Engineer: The target is an HTH marR-type domain-containing protein from Alphaproteobacteria: MSSTVTEPYFNIVRLVERLHRHFLDVLRTELRHMAVEDINAVQALLLYNIGEAEVVIRDLKDRGYYHGSNVSYNIKKLTEFEYLTQERCAHDRRSIRLKLTDKGMALCNGIRDLQASLAAKIGTTPEVLKELETASQTMLKVERIWTDFIRYGREA

The starting minibinder is: GRYIWKAYYLLGLDYYEDDPTPRNRKLFESFEAKVVEVLKENGLEEADDKVFKLYQDFMKALAQ

Predicted complex (target, then binder):
């Protein structure tokens, strides 16, 4: 379990760093094409993650759901530039809530369309689907190990 | 829906990580567990209301 597993794991770690940087550059390119100039790629990614309706409960339980991106600051900027807004809750008029604006929805939809186009370029065969599912399961396992280390150190 | 429970969850996590004492960890873990329960039991729009109230309670507890 020593050298046999170690090299593939190191390759994953190197890819994670590199792919994250590339994906931010993909987002920067798309923001330019959409003429979005008031927010950066990190803020756009945060909005996209917040605005997607689908939630995998497993992500919350595994604590692998998005963090470490200075969320408070970036939500403040997204609100400042009107991708989010504060609106009074209809059920409790004293409650003020964050809400996705039409501008925010348009950006989320643009990023979703970009993602769909990129996914299609990877392929649509059953073999490709299986490869993506296996990769996802492996990444979730790595994320769980890293999250446990962050919370408990070597004793996780 | 237009109400985003994920923002409240991520804000709660961010505030906890700014001061991760054992007490605050326990409070956050309780908040997180309740959010998970809400998501299992409710539709998306009702979940937003409940998660917002859970977030408010968590923030009050952090301030104490």
């Amino acid at each position: 379990m020593s050298s046999t597993v170690t090299e593939p794991y190191f390759n994953i770690v190197r890819l994670v760093e590199r792919l994250h940087r590339h994906f931010l550059d993909v987002l920067r390119t798309e923001l330019r094409h959409m003429a979005v100039e008031d927010i950066n790629a990190v803020q756009a990614l945060l909005l996209y993650n917040i605005g997607e309706a689908e939630v995998v409960i497993r992500d919350l339980k595994d604590r692998g759901y998005y963090h470490g991106s200075n969320v408070s600051y970036n939500i403040k900027k997204l609100t400042e530039f009107e991708y989010l807004t504060q609106e009074r809750c209809a059920h409790d008029r004293r409650s003020i809530r964050l809400k996705l604006t039409d501008k925010g929805m348009a950006l989320c939809n643009g990023i979703r369309d970009l993602q769909a186009s990129l996914a299609a370029k990877i392929g649509t065969t059953p073999e490709v689907l299986k490869e993506l599912e296996t990769a996802s399961q492996t990444m979730l396992k790595v994320e769980r190990i890293w999250t446990d280390f962050i919370r408990y150190g070597r004793e996780a | 829906g237009r109400y985003i429970w994920k923002a409240y969850y991520l804000l709660g996590l961010d505030y906890y990580e700014d001061d991760p004492t054992p007490r605050n960890r326990k409070l956050f873990e309780s908040f997180e567990a309740k959010v998970v329960e809400v998501l299992k039991e409710n539709g998306l729009e009702e979940a937003d209301d409940k998660v917002f109230k859970l977030y408010q309670d968590f923030m009050k507890a952090l301030a104490q």

Where do they meet?

Analyst: The binder's first helix lies against target helical residues including Ile50, Leu60, Val71, Ser72 and Ile75. Its second meets target Ile57, and its third reaches the strand around target Arg97. All structures and binding effects here are computed, not measured.

Engineer: Categorise the first step, p.Ile4Val/p.Ala7Ile in the binder: affinity-enhancing, affinity-reducing or affinity-neutral?

Analyst: Affinity-neutral, as predicted. In the opening loop, Val4 gives up Ile4's packing against target Ile50 and Leu100. In the first helix, Ile7 keeps Ala7's contact with target Ile50 and adds Ile75, Leu84 and Leu98. Gains and losses may cancel, and the parent sequence stays.

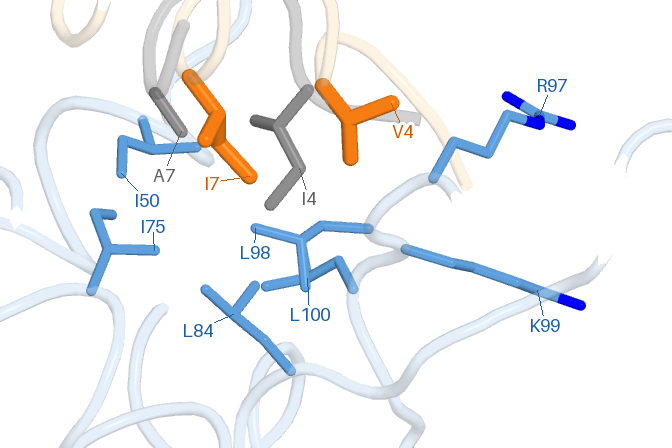
Binder p.Ile4Val/p.Ala7Ile near target Ile50, Leu98 and Leu100, with old side chains gray, new ones orange and target residues blue. The close-ups each come from a single predicted structure, whose polar contacts are dashed; the text goes by what most predictions agree on, which may be fewer bonds.

Engineer: Evaluate the effect of p.Glu17Ser/p.Glu29Ala on affinity.

Analyst: No discernible effect is predicted. The binder loses Glu17's hydrogen bond to target His67 and Glu29's faint contact with target Arg63. Both seem dispensable, perhaps because water satisfies these polar groups equally well. Neither change is kept.

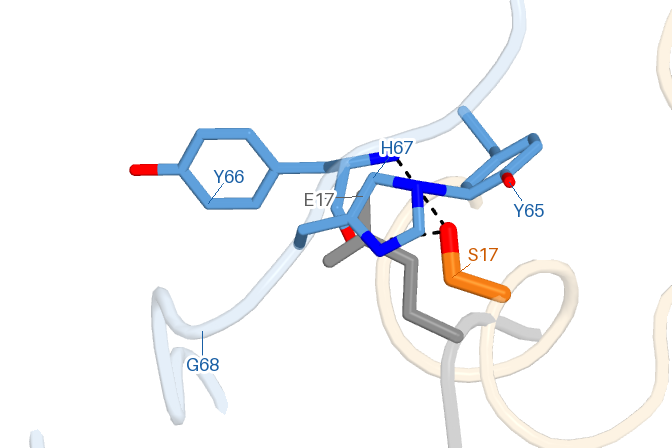
Binder p.Glu17Ser near target Tyr66 and His67.

Engineer: After p.Leu11Ala, does the binder bind more or less avidly?

Analyst: Less avidly, by prediction. Leu11, in the first helix, packs against target Val71, Ser72 and Ile75, and with alanine no reliable binding mode emerges. A methyl group probably cannot fill that space, so leucine stays.

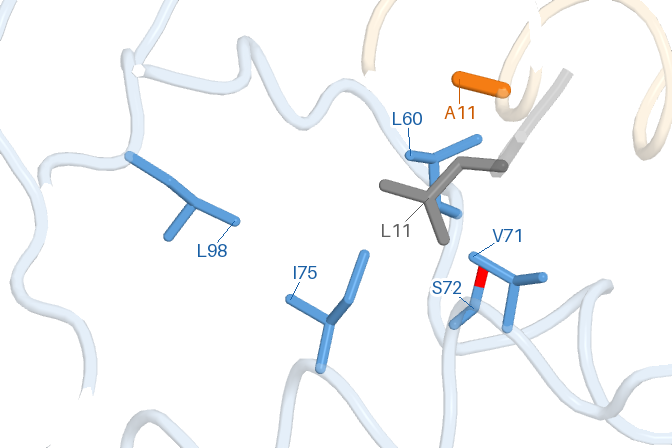
Binder p.Leu11Ala beside target Val71, Ser72 and Ile75.

Engineer: Which direction does affinity move with p.Ala7Lys/p.Tyr8Phe?

Analyst: Downward in the model, with the placement now uncertain. Binder Ala7 rests on target Ile50, an awkward neighbour for a charge. Binder Tyr8 packs against target Arg97 and Leu98 and hydrogen-bonds to the Leu98 backbone, and phenylalanine lacks its hydroxyl. Either change could be responsible, and both are dropped.

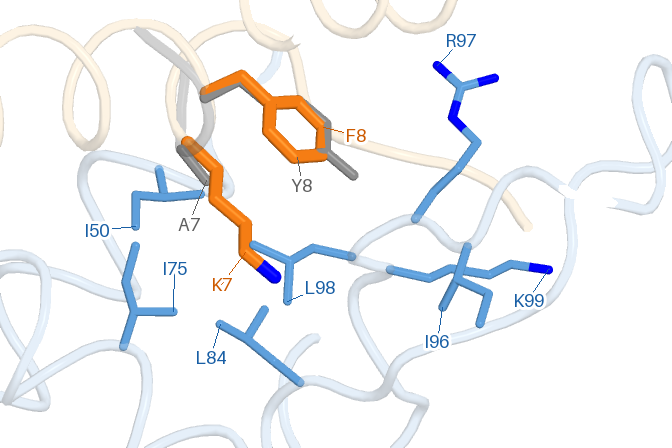
Binder p.Ala7Lys/p.Tyr8Phe overlaid on the parent's pose, near target Ile50, Arg97 and Leu98.

Engineer: Is binding better after p.Leu10Arg, or not?

Analyst: Not. It's predicted to be worse. Binder Leu10 sits against target Tyr66 and Val71, whereas the arginine variant finds no convincing position. That nonpolar contact probably accommodates a charged group poorly. The parent sequence stands.

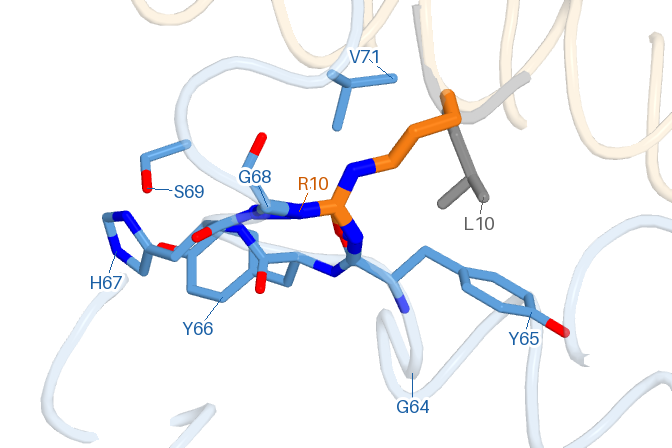
Binder p.Leu10Arg beside target Tyr66 and Val71.

Engineer: How would you categorise p.Ala7Arg/p.Leu39Phe?

Analyst: As affinity-reducing in the prediction, with no dependable pose, so it is discarded. Arginine again puts a charge where binder Ala7 meets target Ile50. But phenylalanine also adds bulk where Leu39, in the second helix, meets target Ile57, so the cause is unresolved.

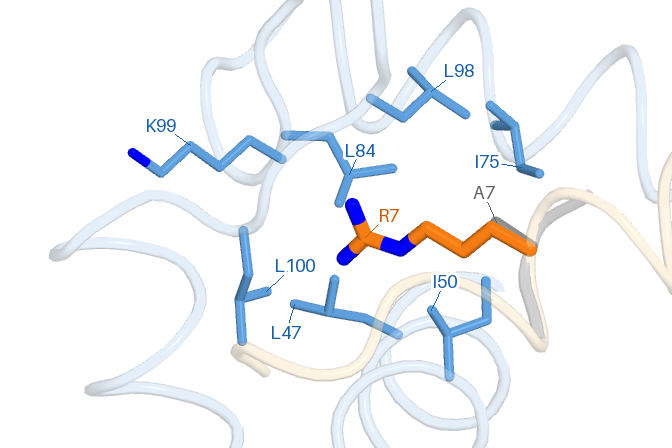
Binder p.Ala7Arg overlaid on the parent's pose, near target Ile50, Ile75 and Leu98.

Engineer: Evaluate p.Tyr3Phe/p.Ile4Met.

Analyst: Computed affinity is about the same. Binder residue 3 moves from target Arg97 to Ala53. Met4 keeps Ile4's contact with target Ile50 and trades Leu100 for Leu84, Leu98 and Lys99. This loop seems able to repack with other hydrophobic residues, but the parent sequence remains.

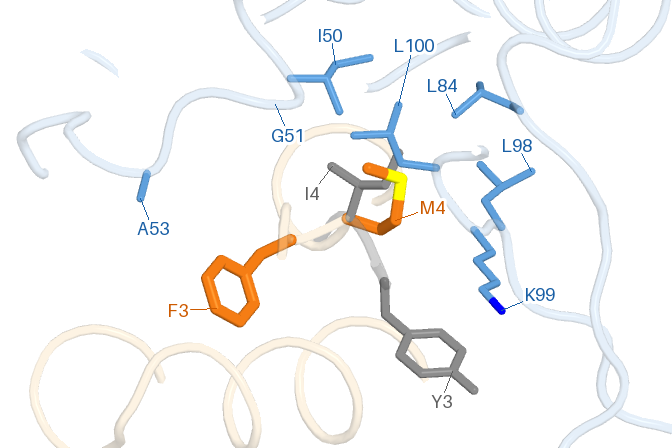
Binder p.Tyr3Phe/p.Ile4Met near target Ile50, Ala53 and Leu98.

Engineer: Does p.Leu11Pro make it bind more or less avidly?

Analyst: Less avidly, the model suggests, and the complex is poorly defined. Proline lacks leucine's reach toward target Val71, Ser72 and Ile75, and may also distort the binder's helix. Since alanine loses too, the missing bulk could be explanation enough. Leu11 stays.

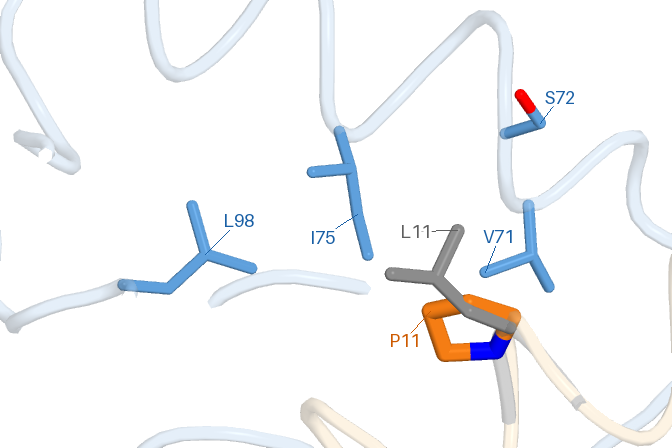
Binder p.Leu11Pro overlaid on the parent's pose, beside target Val71, Ser72 and Ile75.

Engineer: Which way does affinity go with p.Arg2Tyr?

Analyst: Upward, by prediction. Binder Arg2 has a salt bridge with target Asp102, a backbone hydrogen bond with Leu100 and packing against Met105. Tyr2 gives up those polar links, but nestles among target Gly51, Leu100, Met105, Cys108, Asn109 and Arg112, hydrogen-bonding to Asn109's side chain and backbone. Binder Tyr3 also gains a backbone hydrogen bond with target Gly51. A ring with a polar tip seems to suit this mixed pocket, and the variant becomes the parent sequence.

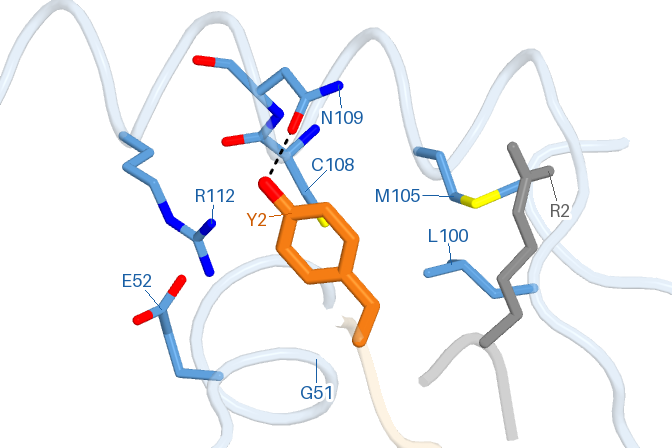
Binder p.Arg2Tyr, with the old binder overlaid on the new pose, among target Leu100, Met105, Cys108 and Asn109.

Engineer: Is binding better after p.Gly12Ala/p.Gln56Asn?

Analyst: Better, yes, in the model. Binder residue 12 has no lasting target contact either way, and Asn56, in the third helix, packs against and hydrogen-bonds to target Ser95 just as glutamine does. The contacts don't explain the gain. Alanine may steady the first helix, but its effect isn't isolated. Both changes are carried forward.

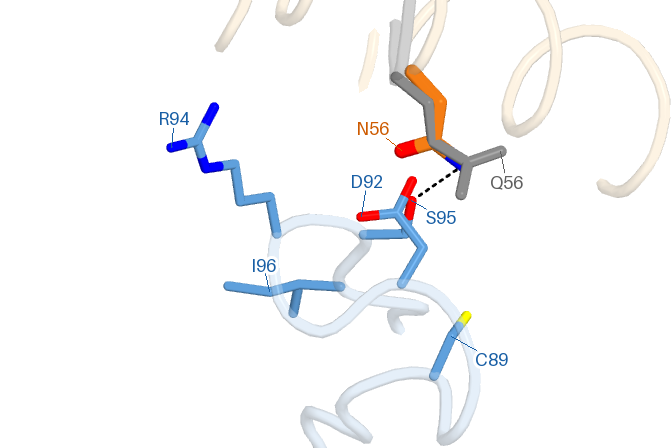
Binder p.Gln56Asn near target Asp92 and Ser95.

Engineer: Categorise p.Tyr8Arg/p.Glu17Gln.

Analyst: Strongly affinity-reducing, as predicted, with no credible pose. Binder Tyr8 packs against target Leu98 and bonds to its backbone, while Glu17 now only grazes the target loop around His67. Position 17 has already tolerated serine, so swapping the ring for a charge is the likelier cause. The pair is rejected.

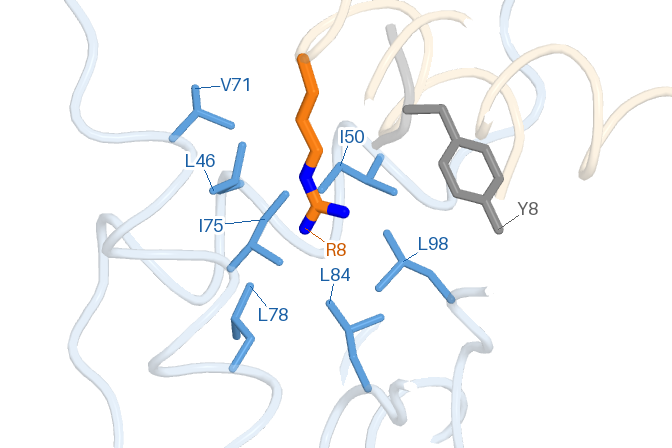
Binder p.Tyr8Arg overlaid on the parent's pose, near target Ile75, Leu84 and Leu98.

Engineer: What is the effect of p.Leu11Arg/p.Tyr15Thr?

Analyst: Predicted affinity decreases sharply, and the binder has no settled placement. Its Leu11 packs against target Ser72 and Ile75, whereas its Tyr15 only brushes Ser72. The earlier leucine replacements make Arg11 the main suspect, though threonine may contribute. Neither is adopted.

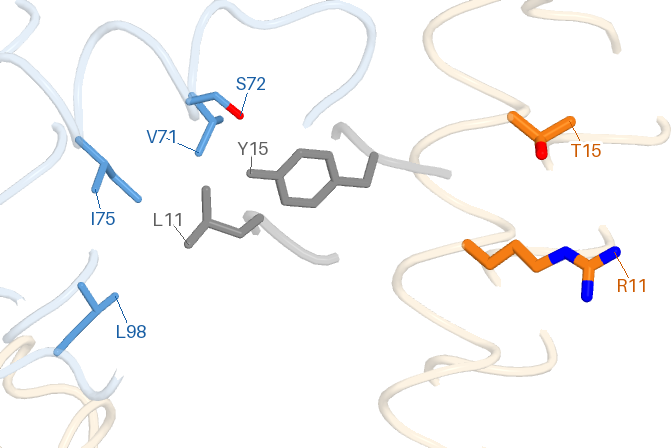
Binder p.Leu11Arg/p.Tyr15Thr overlaid on the parent's pose, near target Ser72 and Ile75.

Engineer: More or less avid after p.Tyr8Phe/p.Tyr9Met?

Analyst: Much less, the prediction says, with the pose in doubt. The binder loses the Tyr8 hydroxyl that can bond to target Leu98, and the Tyr9 ring that rests on target Leu60. Both Phe8 variants lose, which hints that the hydroxyl matters, but each carries another change. The tyrosines stay.

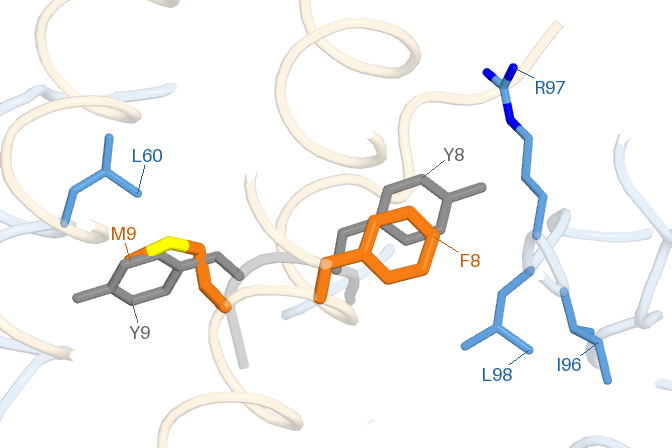
Binder p.Tyr8Phe/p.Tyr9Met near target Leu60 and Leu98.

Engineer: Where does affinity move with p.Glu17Val/p.Lys60Ser?

Analyst: Nowhere; the computed affinity stays put, as does the parent sequence. Binder residue 17 loses its marginal contact near target His67, and Ser60, in the third helix, lacks Lys60's salt bridge with target Asp92. That bridge apparently contributes little.

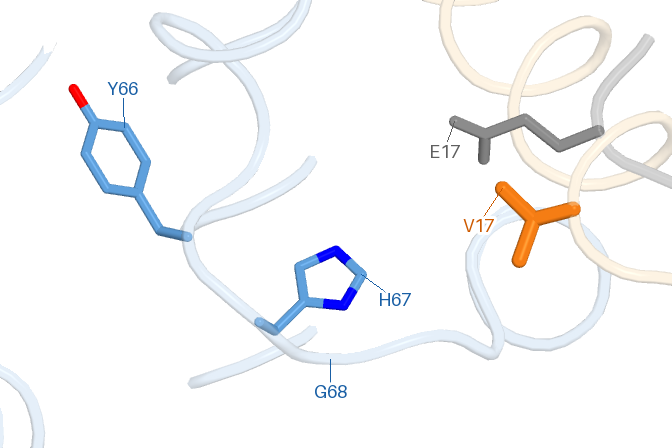
Binder p.Glu17Val beside target Tyr66, His67 and Gly68.

Engineer: Is binding better with p.Asn56His?

Analyst: Not better; it's predicted to be unchanged. Histidine keeps asparagine's hydrogen bond and packing with target Ser95 and adds both with Asp92. However, binder Lys60 loses its bridge to Asp92, so this may simply be an exchange of partners. Asn56 is retained.

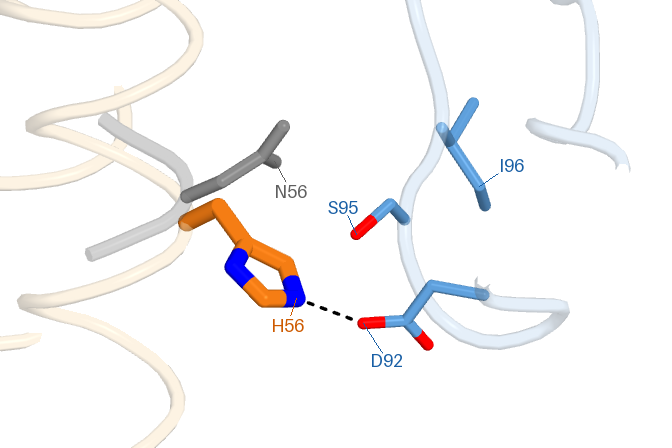
Binder p.Asn56His beside target Asp92 and Ser95.

Engineer: Which category fits p.Asp14His/p.Val35Ile?

Analyst: Affinity-reducing, by a large predicted margin. Asp14, in the binder's first helix, packs against target Val71 and hydrogen-bonds to Ser72's side chain and backbone, whereas histidine merely rests on Ser72. In the second helix, residue 35 loses a faint contact with target Leu60, and Leu39 leaves target Ile57. The lost hydrogen bonds are a plausible cause, though not a proven one. Both changes are dropped.

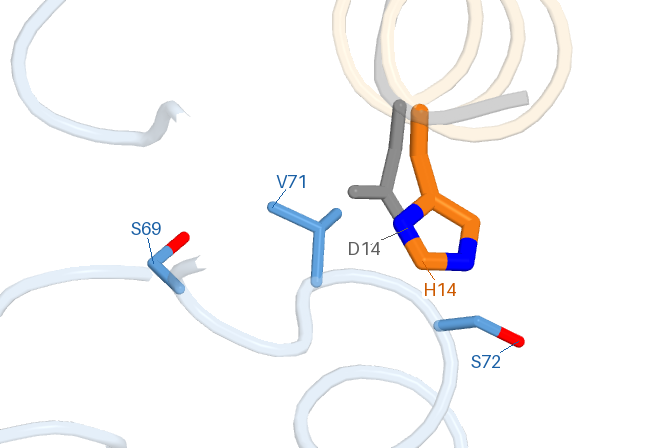
Binder p.Asp14His beside target Val71 and Ser72.

Engineer: Evaluate the effect of p.Leu10Phe/p.Leu44Ile.

Analyst: The model shows no clear effect. Binder Leu10 only skims the target in this parent sequence, while Phe10 packs against target Ile50, Tyr66 and Val71. Binder Ile44 meets target Ala53 as leucine does. Position 10 seems to accept a larger nonpolar group without evident benefit, and neither change is kept.

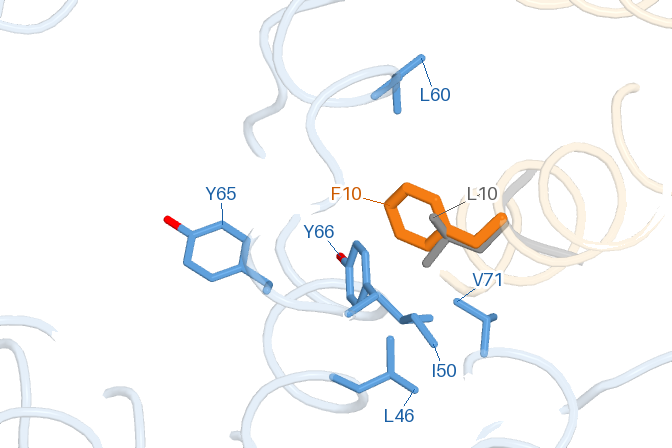
Binder p.Leu10Phe among target Ile50, Tyr66 and Val71.

Engineer: After p.Ile4Ser/p.Asp49Glu, is binding more or less avid?

Analyst: Far less avid in the prediction, with no trustworthy pose. Serine removes the hydrophobic bulk that binder Ile4 sets against target Leu98, and which valine and methionine partly or wholly preserve. Glutamate keeps binder Asp49's charge, but its length may upset the salt bridge with target Arg97. The effects can't be separated, and the parent sequence holds.

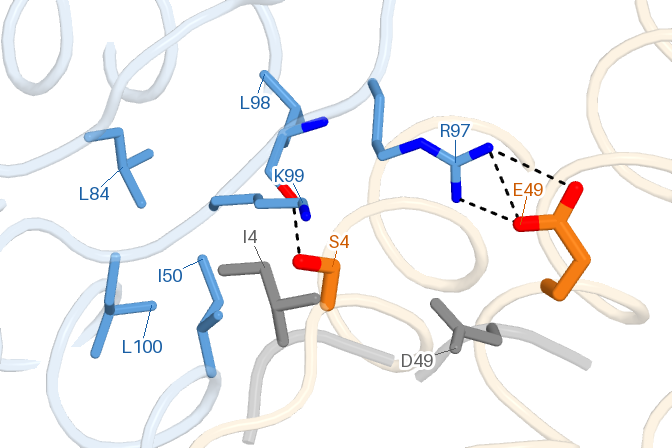
Binder p.Ile4Ser/p.Asp49Glu overlaid on the parent's pose, near target Arg97 and Leu98.

Engineer: Which direction does affinity take with p.Asp19Asn/p.Phe52Met?

Analyst: Upward, as modelled, so both are kept. Binder loop residue 19 makes no stable target contact in either form. In the third helix, Phe52 packs against target Cys89, Ile96 and Arg97, and Met52 against Arg97 alone. Yet binder Tyr55 now meets target Ile96, and binder Asn56 hydrogen-bonds to Ile96's backbone, although binder Asp14 loses its bond to target Ser72's backbone. Flexible methionine may let the helix settle against the strand, but neither change is tested alone.

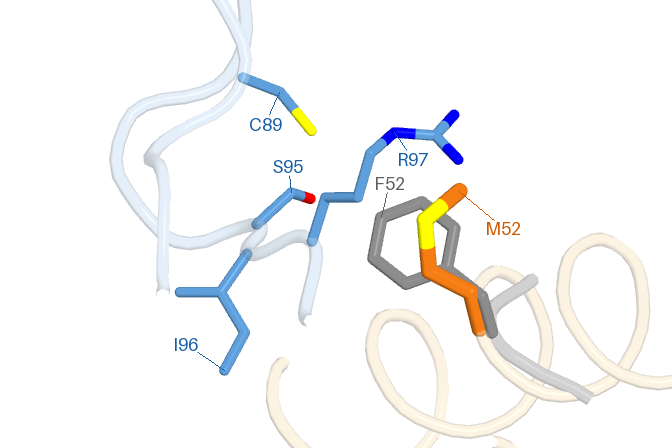
Binder p.Phe52Met near target Cys89, Ile96 and Arg97.

Engineer: Which design is best overall?

Analyst: The one carrying p.Arg2Tyr/p.Gly12Ala/p.Asp19Asn/p.Phe52Met/p.Gln56Asn. It is predicted to bind far better than the start, with a confidently modelled interface.

Its sequence is: GYYIWKAYYLLALDYYEDNPTPRNRKLFESFEAKVVEVLKENGLEEADDKVMKLYNDFMKALAQ

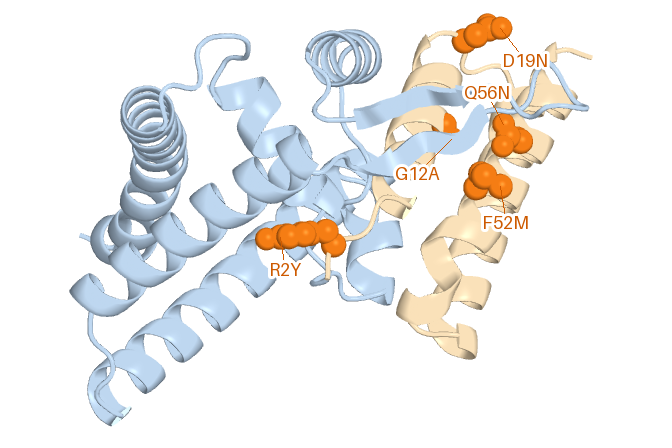
The final complex, with the target pale blue, the binder pale orange and side chains that differ from the start as orange spheres.

Engineer: What does this target want from a binder?

Analyst: The predictions favor tyrosine at binder position 2, in the pocket by target Met105 and Asn109, and leucine at 11, against target Ser72 and Ile75. Single changes support both. They also favor nonpolar residues at binder position 10, by target Val71, and, less certainly, at 4 and 7, by target Leu98 and Ile50.

Paired changes argue for keeping binder Tyr8 and Asp14 as hydrogen-bond partners for target Leu98 and Ser72, and possibly Asp49 opposite target Arg97. Binder Met52 and Asn56 suit the same strand, though they share credit with Asn19 and Ala12. Binder positions 17, 29 and 60 look permissive.

The predictions disfavor shrinking binder Leu11, replacing it with proline, or introducing positive charges at positions 7, 8, 10 and 11, on the face of the first helix that meets the target's hydrophobic surface.